The target, a NUDIX domain-containing protein from Bacteroidales, had the sequence: MEPLVVKICEGWLQSGEHRLVAIMARYRGGWIWVMNRNRSTWELPGGHIETGEEPDETASRELFEETGALDFSMVPLFDYTIQQGSARSDCRMFYAAVTKLGALPQSEIQKIGMFDSPPDELTYEGVQLQLFEAALGYVSES

The starting binder, a nanobody numbered sequentially along its chain, was: QVQLQESGGGLVQPGGSLRLSCAASGTIFSSSLVGWYRQAPGKERELVASIISDGTLLYAESVEGRFTISRDNVKNTLYLQMNSLKPEDTAMYYCRDLFTNSWGQGTQVTVSS

The two are predicted to dock like this:
Amino acid sequence: MEPLVVKICEGWLQSGEHRLVAIMARYRGGWIWVMNRNRSTWELPGGHIETGEEPDETASRELFEETGALDFSMVPLFDYTIQQGSARSDCRMFYAAVTKLGALPQSEIQKIGMFDSPPDELTYEGVQLQLFEAALGYVSES
Amino acid sequence: QVQLQESGGGLVQPGGSLRLSCAASGTIFSSSLVGWYRQAPGKERELVASIISDGTLLYAESVEGRFTISRDNVKNTLYLQMNSLKPEDTAMYYCRDLFTNSWGQGTQVTVSS
């Protein structure tokens, strides 16, 4: 079985090809992670880009749907690819500064958590942890 | 106590190759997130490549296709095979175990232009 290979891109990938977004969401000095109803592990907010959406539209929609964030800024940080054999997914990492967090909407998310650093039990094991660590250099920290 | 020791750096001409090694004690690389970082003069330390316990590989685009990360689980040793080296690859290279937040002392790679 060929290994999964992640590539952190230096520039932006071609428009219209993105499949997934992930979001580093900052709220009151912590990072928001989410737990899917089917799991006991944490992951970053995010999801698949729907037909007709641009990546920033998906990121804003998923952030609200998965965390209840009502007021926030949203900026892209970098693109990355996930590849296994011939299968490739183009992805975009975003940063969101959340200023108002509402009730968690009905979704596949059972709960959210606020963490100073990534939690121990991660759904994507080290992939999101490594992407998070790489991304910290792109954001202004407070 | 975790200890990480890098080796294999040196001076090489553009287009050349080097193989970096990182020997570890106090941690099990096959059960961790381990990788190589580099820091060039006047720059921030940046991720080069990493390998996750399930075998997933991660590369910075600047090195993808030229560098290969690998792990020897018997020797508890991490490797970075560096081919087609460029002057831009000149940096101090550090081994890191992310789960224990442990760093080696670094090994210098210098690619003469």

The site on the target comprised a strand (L4 to I8), a helix (E125 to A134) and nearby loops. Binder residues L57 and Y59, in CDR2, and framework residue E61 paired with the strand through backbone hydrogen bonds, while side chains from all three CDRs met the helix. All structures and binding effects described here were computed, and would need confirming by experiment.

## Step 1: T56->L + L57->W + L98->F

For this variant, predicted affinity fell sharply relative to the starting design. Binder T56 had rested against target L4, L57 against target V5, and L98 against target L129 and E133. No reliable complex emerged with the three larger side chains. Crowding was one possibility, but no single substitution could be blamed.

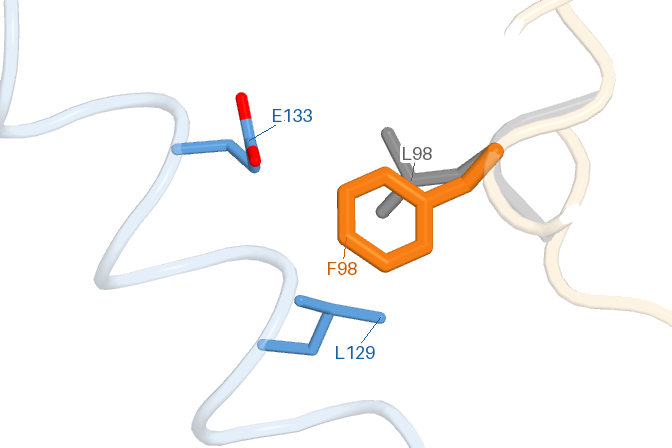
L98->F near target L129 and E133, overlaid on the earlier pose, with the old side chain gray, the new one orange and target residues blue. Only one of the repeated predictions is pictured each time, with dashes for its possible hydrogen bonds; the text counts only contacts that most of the models share.

## Step 2: I52->V + L58->Y

The binding prediction for this pair was a large loss. Binder I52 had touched target G126 and V127, while L58 lay between strand and helix against target V6, I8 and Q130. The variant could not be placed with confidence, perhaps because tyrosine was too large or polar for that space, although the valine may have contributed.

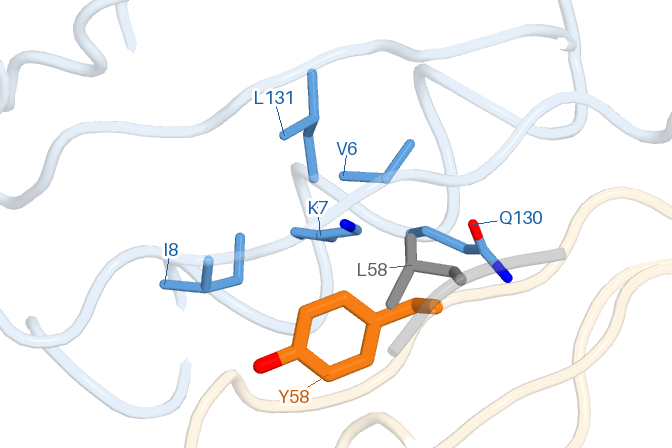
L58->Y with target V6, K7, I8, Q130 and L131.

## Step 3: L57->M + F99->R

The modeled complex suggested that these substitutions tightened binding, and both were carried forward. Binder M57 kept the backbone bonds to target L4 and V6, but leaned on P3 instead of V5. In CDR3, R99 exchanged phenylalanine's contact with target L129 for a salt bridge to E125. A positive charge plausibly suited this acidic helix, though its effect was not isolated. Among other shifts, binder Y37 lost its hydrogen bond to target Q130, and binder L47 moved from Q130 to target A134.

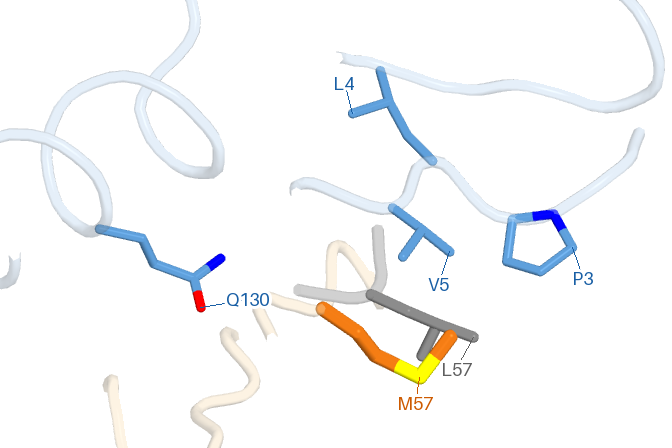
L57->M with target P3, L4, V5 and Q130.

## Step 4: L98->F

With L98->F alone, predicted affinity rose above that of the best design so far, and the substitution was kept. Both side chains lay against target E133, so no new partner explained the gain; the broader ring may have covered that surface better. The phenylalanine included in step 1 was therefore not inherently unfavorable.

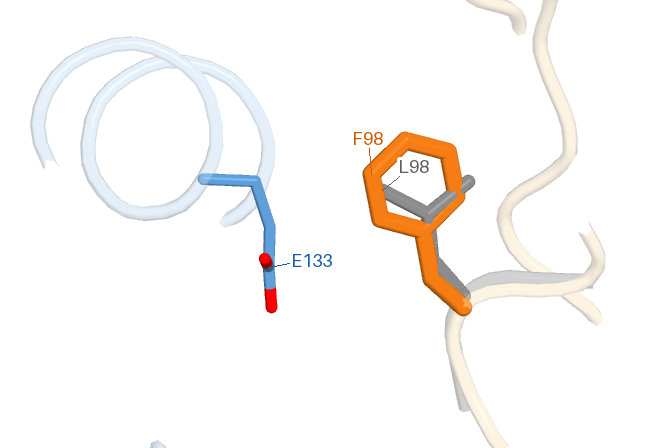
L98->F beside target E133.

## Step 5: L33->W + Y59->F

The computed result for this pair was essentially no change in binding, and neither substitution was retained. In CDR1, W33 met target L129, Q130 and E133 as leucine had. Binder F59 preserved the contact with target V5 and the backbone bonds to V6 and I8, suggesting that the tyrosine hydroxyl contributed little.

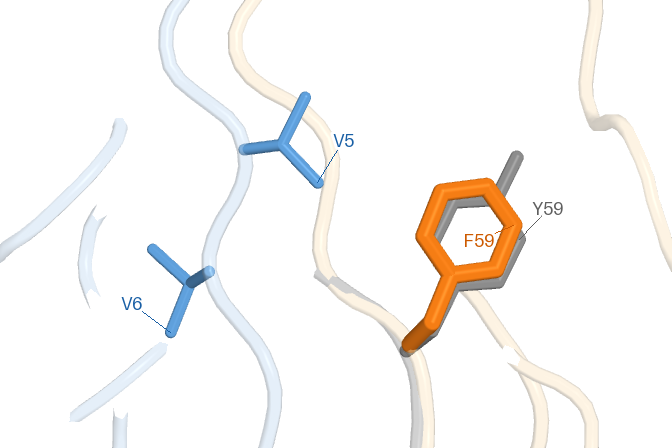
Y59->F with target V5 and V6.

## Step 6: L33->I + L58->I + R96->H

Modeling indicated that this combination greatly loosened binding. Binder H96 lost the salt bridge that arginine had made to target E133, and I33 no longer reached that residue either. Binder I58 retained leucine's packing partners but not its backbone hydrogen bond to target Q130. Histidine, being shorter and mostly neutral, was a plausible cause, though all three substitutions had cost contacts.

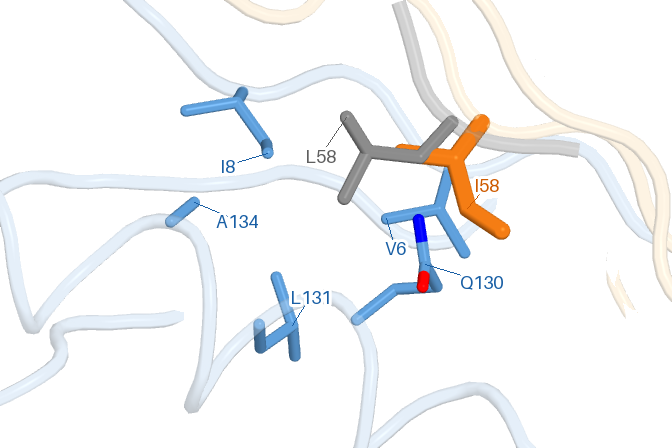
L58->I with target V6, I8, Q130, L131 and A134.

## Step 7: L33->T

For the L33->T variant, expected affinity dropped steeply. Binder L33 had lain across target L129, Q130 and E133, and with threonine there was no dependable model of the complex. In this background, the smaller, more polar side chain may have covered the helix inadequately.

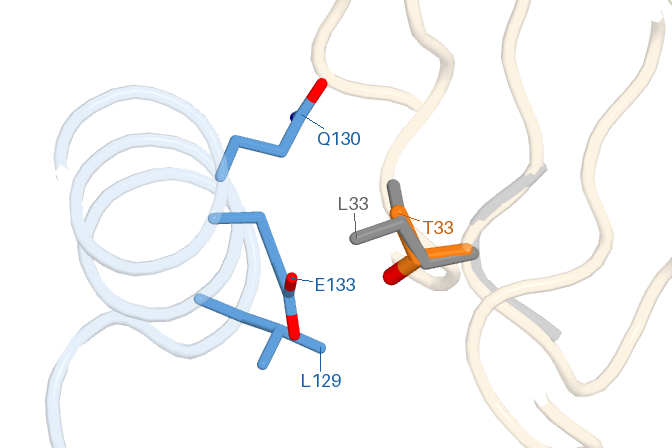
L33->T overlaid on the earlier pose, with target L129, Q130 and E133.

## Step 8: I52->A

The prediction for I52->A was about the same binding as the best design so far, which was left unchanged. Alanine gave up the contact with target E125 but still touched G126. The bulk of isoleucine at this CDR2 position thus appeared dispensable.

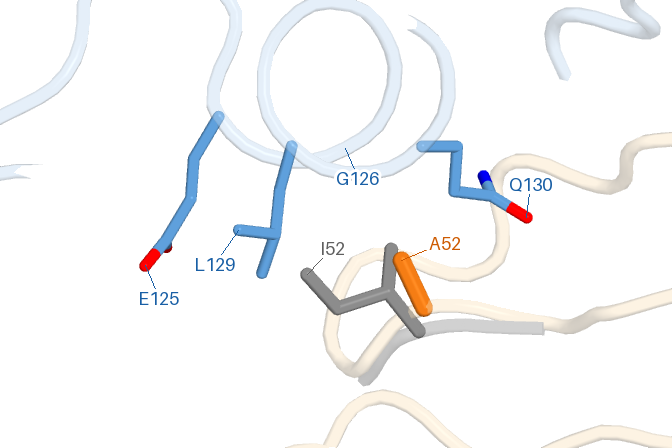
I52->A with target E125, G126, L129 and Q130.

## Step 9: S31->L + L33->T

These two CDR1 substitutions were predicted to weaken binding severely. Binder S31 had made no lasting contact, whereas L33 had sat on the target helix. As with L33->T alone, the binder's placement was uncertain, so a nearby leucine evidently did not compensate.

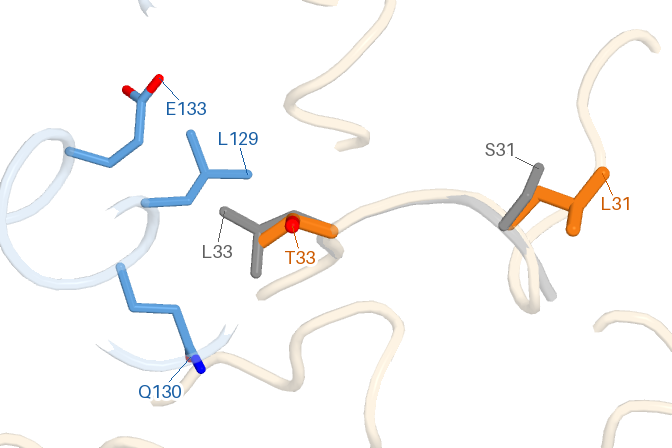
S31->L + L33->T overlaid on the earlier pose, with target L129, Q130 and E133.

## Step 10: L58->D

With L58->D, computed affinity fell far below that of the best design so far, and no trustworthy complex was obtained. Binder L58 had nestled against target V6, I8 and Q130. Aspartate would bring a charge into these largely nonpolar surroundings, where the cost of shedding its water was probably not repaid.

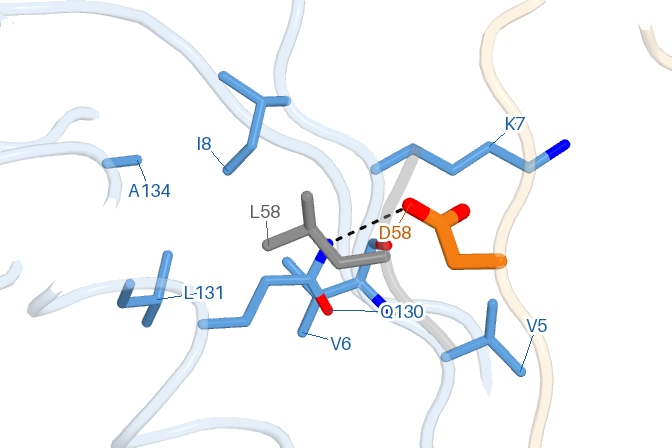
L58->D with target V5 to I8, Q130, L131 and A134.

## Step 11: L33->I

The predicted effect of L33->I was a large loss of binding. Leucine's contacts with target L129, Q130 and E133 gave way to an unresolved interface. Since the two side chains are similar in size and hydrophobicity, the difficulty may have been branching next to the backbone, which isoleucine shares with threonine. This substitution could also have sufficed for the loss in step 6.

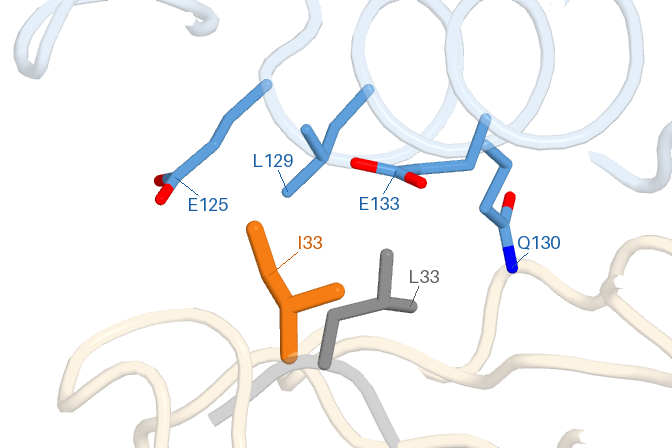
L33->I with target E125, L129, Q130 and E133.

## Step 12: G55->S + M57->L

The calculation suggested much looser binding for this pair and gave no convincing bound arrangement. Binder G55 had only grazed target P3 and L4, while M57 touched target P3 and paired with the strand. Leucine had already occupied position 57 in the starting complex, so suspicion fell, without proof, on the loss of glycine's backbone flexibility.

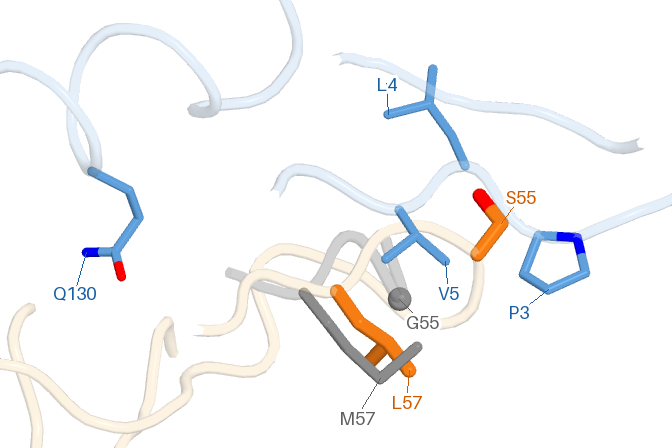
G55->S + M57->L with target P3, L4, V5 and Q130.

## Step 13: S50->T

For S50->T, predicted affinity fell. Both serine and threonine at this CDR2 position formed a hydrogen bond to target Q130, so the contacts did not explain the decline. The extra methyl group may have fitted awkwardly.

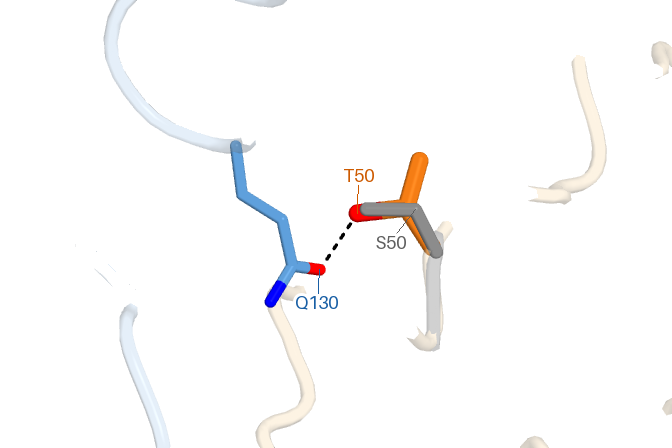
S50->T beside target Q130.

## Step 14: L58->D + Y59->K + R96->Y

The computed outcome of this combination was a heavy loss of binding, with no reliable structure to inspect. Binder L58 and Y59 had lain along the target strand, and R96 had paired with target E133. Because L58->D alone had been highly unfavorable, little could be inferred about its companions.

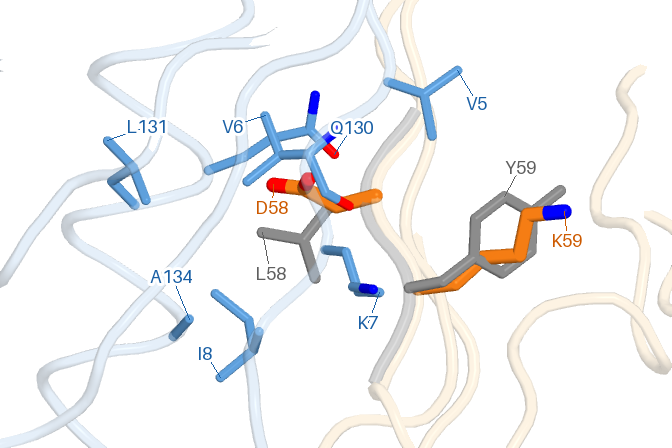
L58->D + Y59->K overlaid on the earlier pose, with target V5 to I8, Q130, L131 and A134.

## Step 15: L33->T + I52->A + M57->L

The modeled complex indicated tighter binding, and this variant replaced that of step 4 as the best design so far. Binder T33 touched target L129 and Q130 but not E133, A52 kept only target G126, and L57 returned from target P3 to V5, which binder Y59 ceased to touch. Target Q130 gained a hydrogen bond with the backbone of binder I51 and a contact with F98, while binder R99 gained a hydrogen bond to the backbone of target P118.

Separately, L33->T had been very damaging and I52->A neutral. Two smaller side chains together may have let the binder settle differently against the helix, although the part played by M57->L was not isolated.

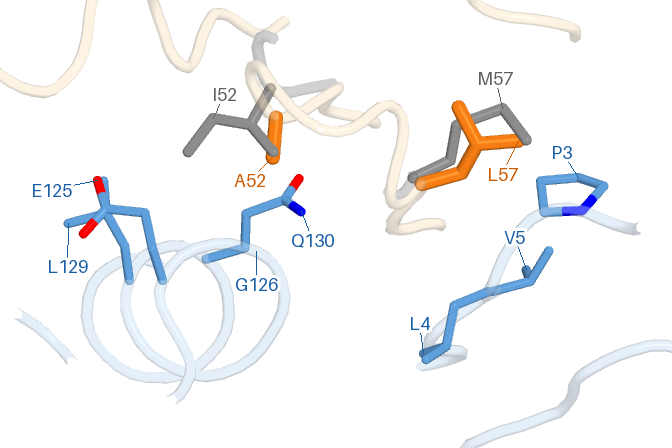
I52->A + M57->L with target P3 to V5, E125, G126, L129 and Q130.

## Step 16: D54->H + T56->L + Y59->V

For this CDR2 variant, predicted affinity fell sharply. Binder L56 still met target L4 and V127, but lost threonine's contact with G126 and its backbone bond to Q130. Binder H54 lost a marginal contact with target G126, while V59 maintained the strand pairing and touched target K7. The bonds newly gained by binder I51 and R99 also vanished, suggesting a disturbed fit on the helix that a new salt bridge from binder E64 to target K7 did not offset.

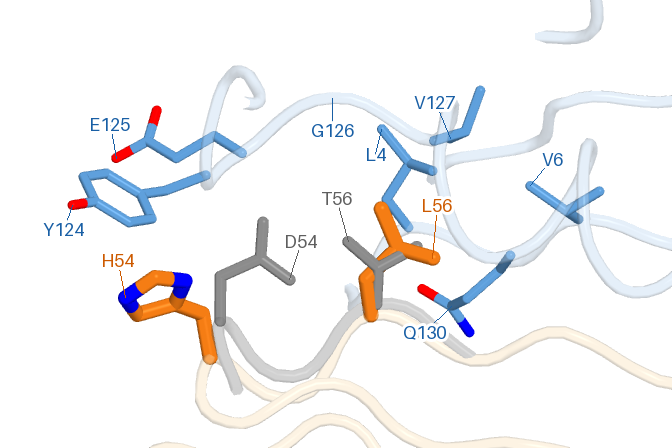
D54->H + T56->L with target L4, V6, Y124 to V127 and Q130.

## Step 17: T33->F + A52->I + R99->Y

The binding prediction here was a large loss, and the complex was poorly defined. Binder R99 had formed salt bridges to target D120 and E125 and hydrogen bonds to the backbone of P118 and P119, a network that neutral tyrosine could hardly reproduce. Enlarging binder T33 and A52 may also have crowded the target helix.

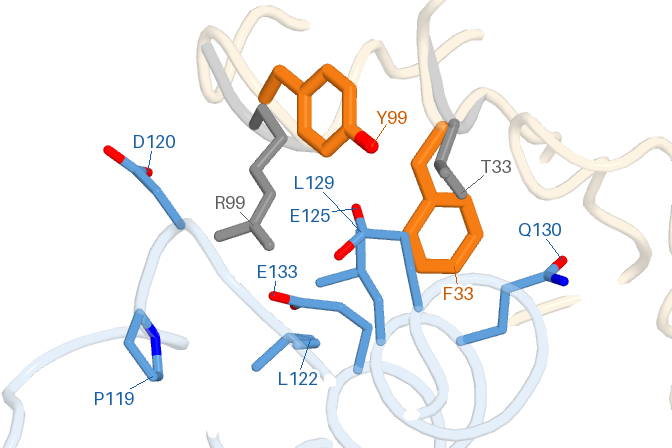
T33->F + R99->Y overlaid on the earlier pose, with target P119, D120, L122, E125, L129, Q130 and E133.

## Step 18: A52->I + R99->N

The model suggested that this pair greatly loosened binding. The binder adopted a different pose, with position 52 moving from target G126 to V75 and Y95, and N99 making no persistent contact. Asparagine lacks arginine's reach and charge, but A52->I accompanied both replacements of R99, so their effects could not be separated.

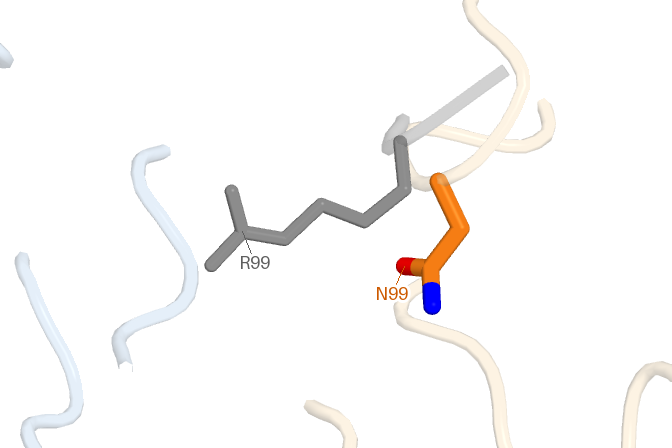
R99->N, with the earlier binder overlaid on the variant's pose.

## The resulting design

The best design overall came from step 15 and was predicted to bind far better than the start. It carried L33->T + I52->A + L98->F + R99 in place of F99, with position 57 restored to leucine, and its interface was modeled with confidence.

Its sequence was: QVQLQESGGGLVQPGGSLRLSCAASGTIFSSSTVGWYRQAPGKERELVASIASDGTLLYAESVEGRFTISRDNVKNTLYLQMNSLKPEDTAMYYCRDFRTNSWGQGTQVTVSS

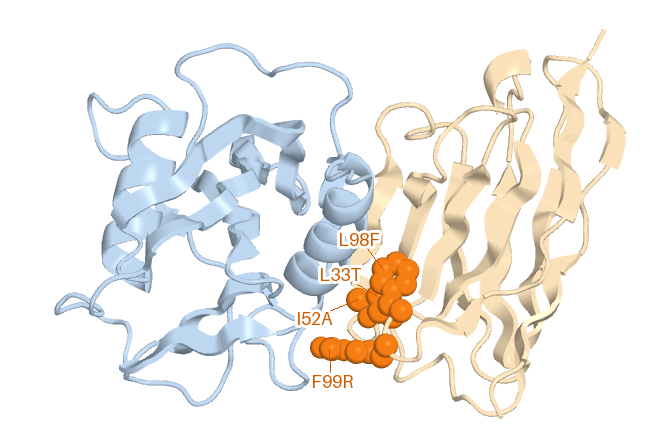
The final complex, with the target pale blue, the binder pale orange and side chains differing from the start as orange spheres.

Along the target strand, the predictions favored backbone pairing through binder positions 57, 59 and 61, with leucine at 58 against target V6 and I8. Target Q130 was held by a small hydroxyl side chain, binder S50, and by the backbones of I51 and T56. In CDR3, the favored arrangement was an aromatic F98 on the helix between two arginines, R96 facing target E133 and R99 facing target D120 and E125. Binder position 33 depended on context: leucine or tryptophan served alongside I52, whereas threonine was favored only together with A52 and L57.

The clearest substitutions to avoid were aspartate at 58, threonine at 50, and isoleucine or threonine introduced alone at 33. Replacing G55, T56 or either arginine was also disfavored, although that evidence came only from combined substitutions.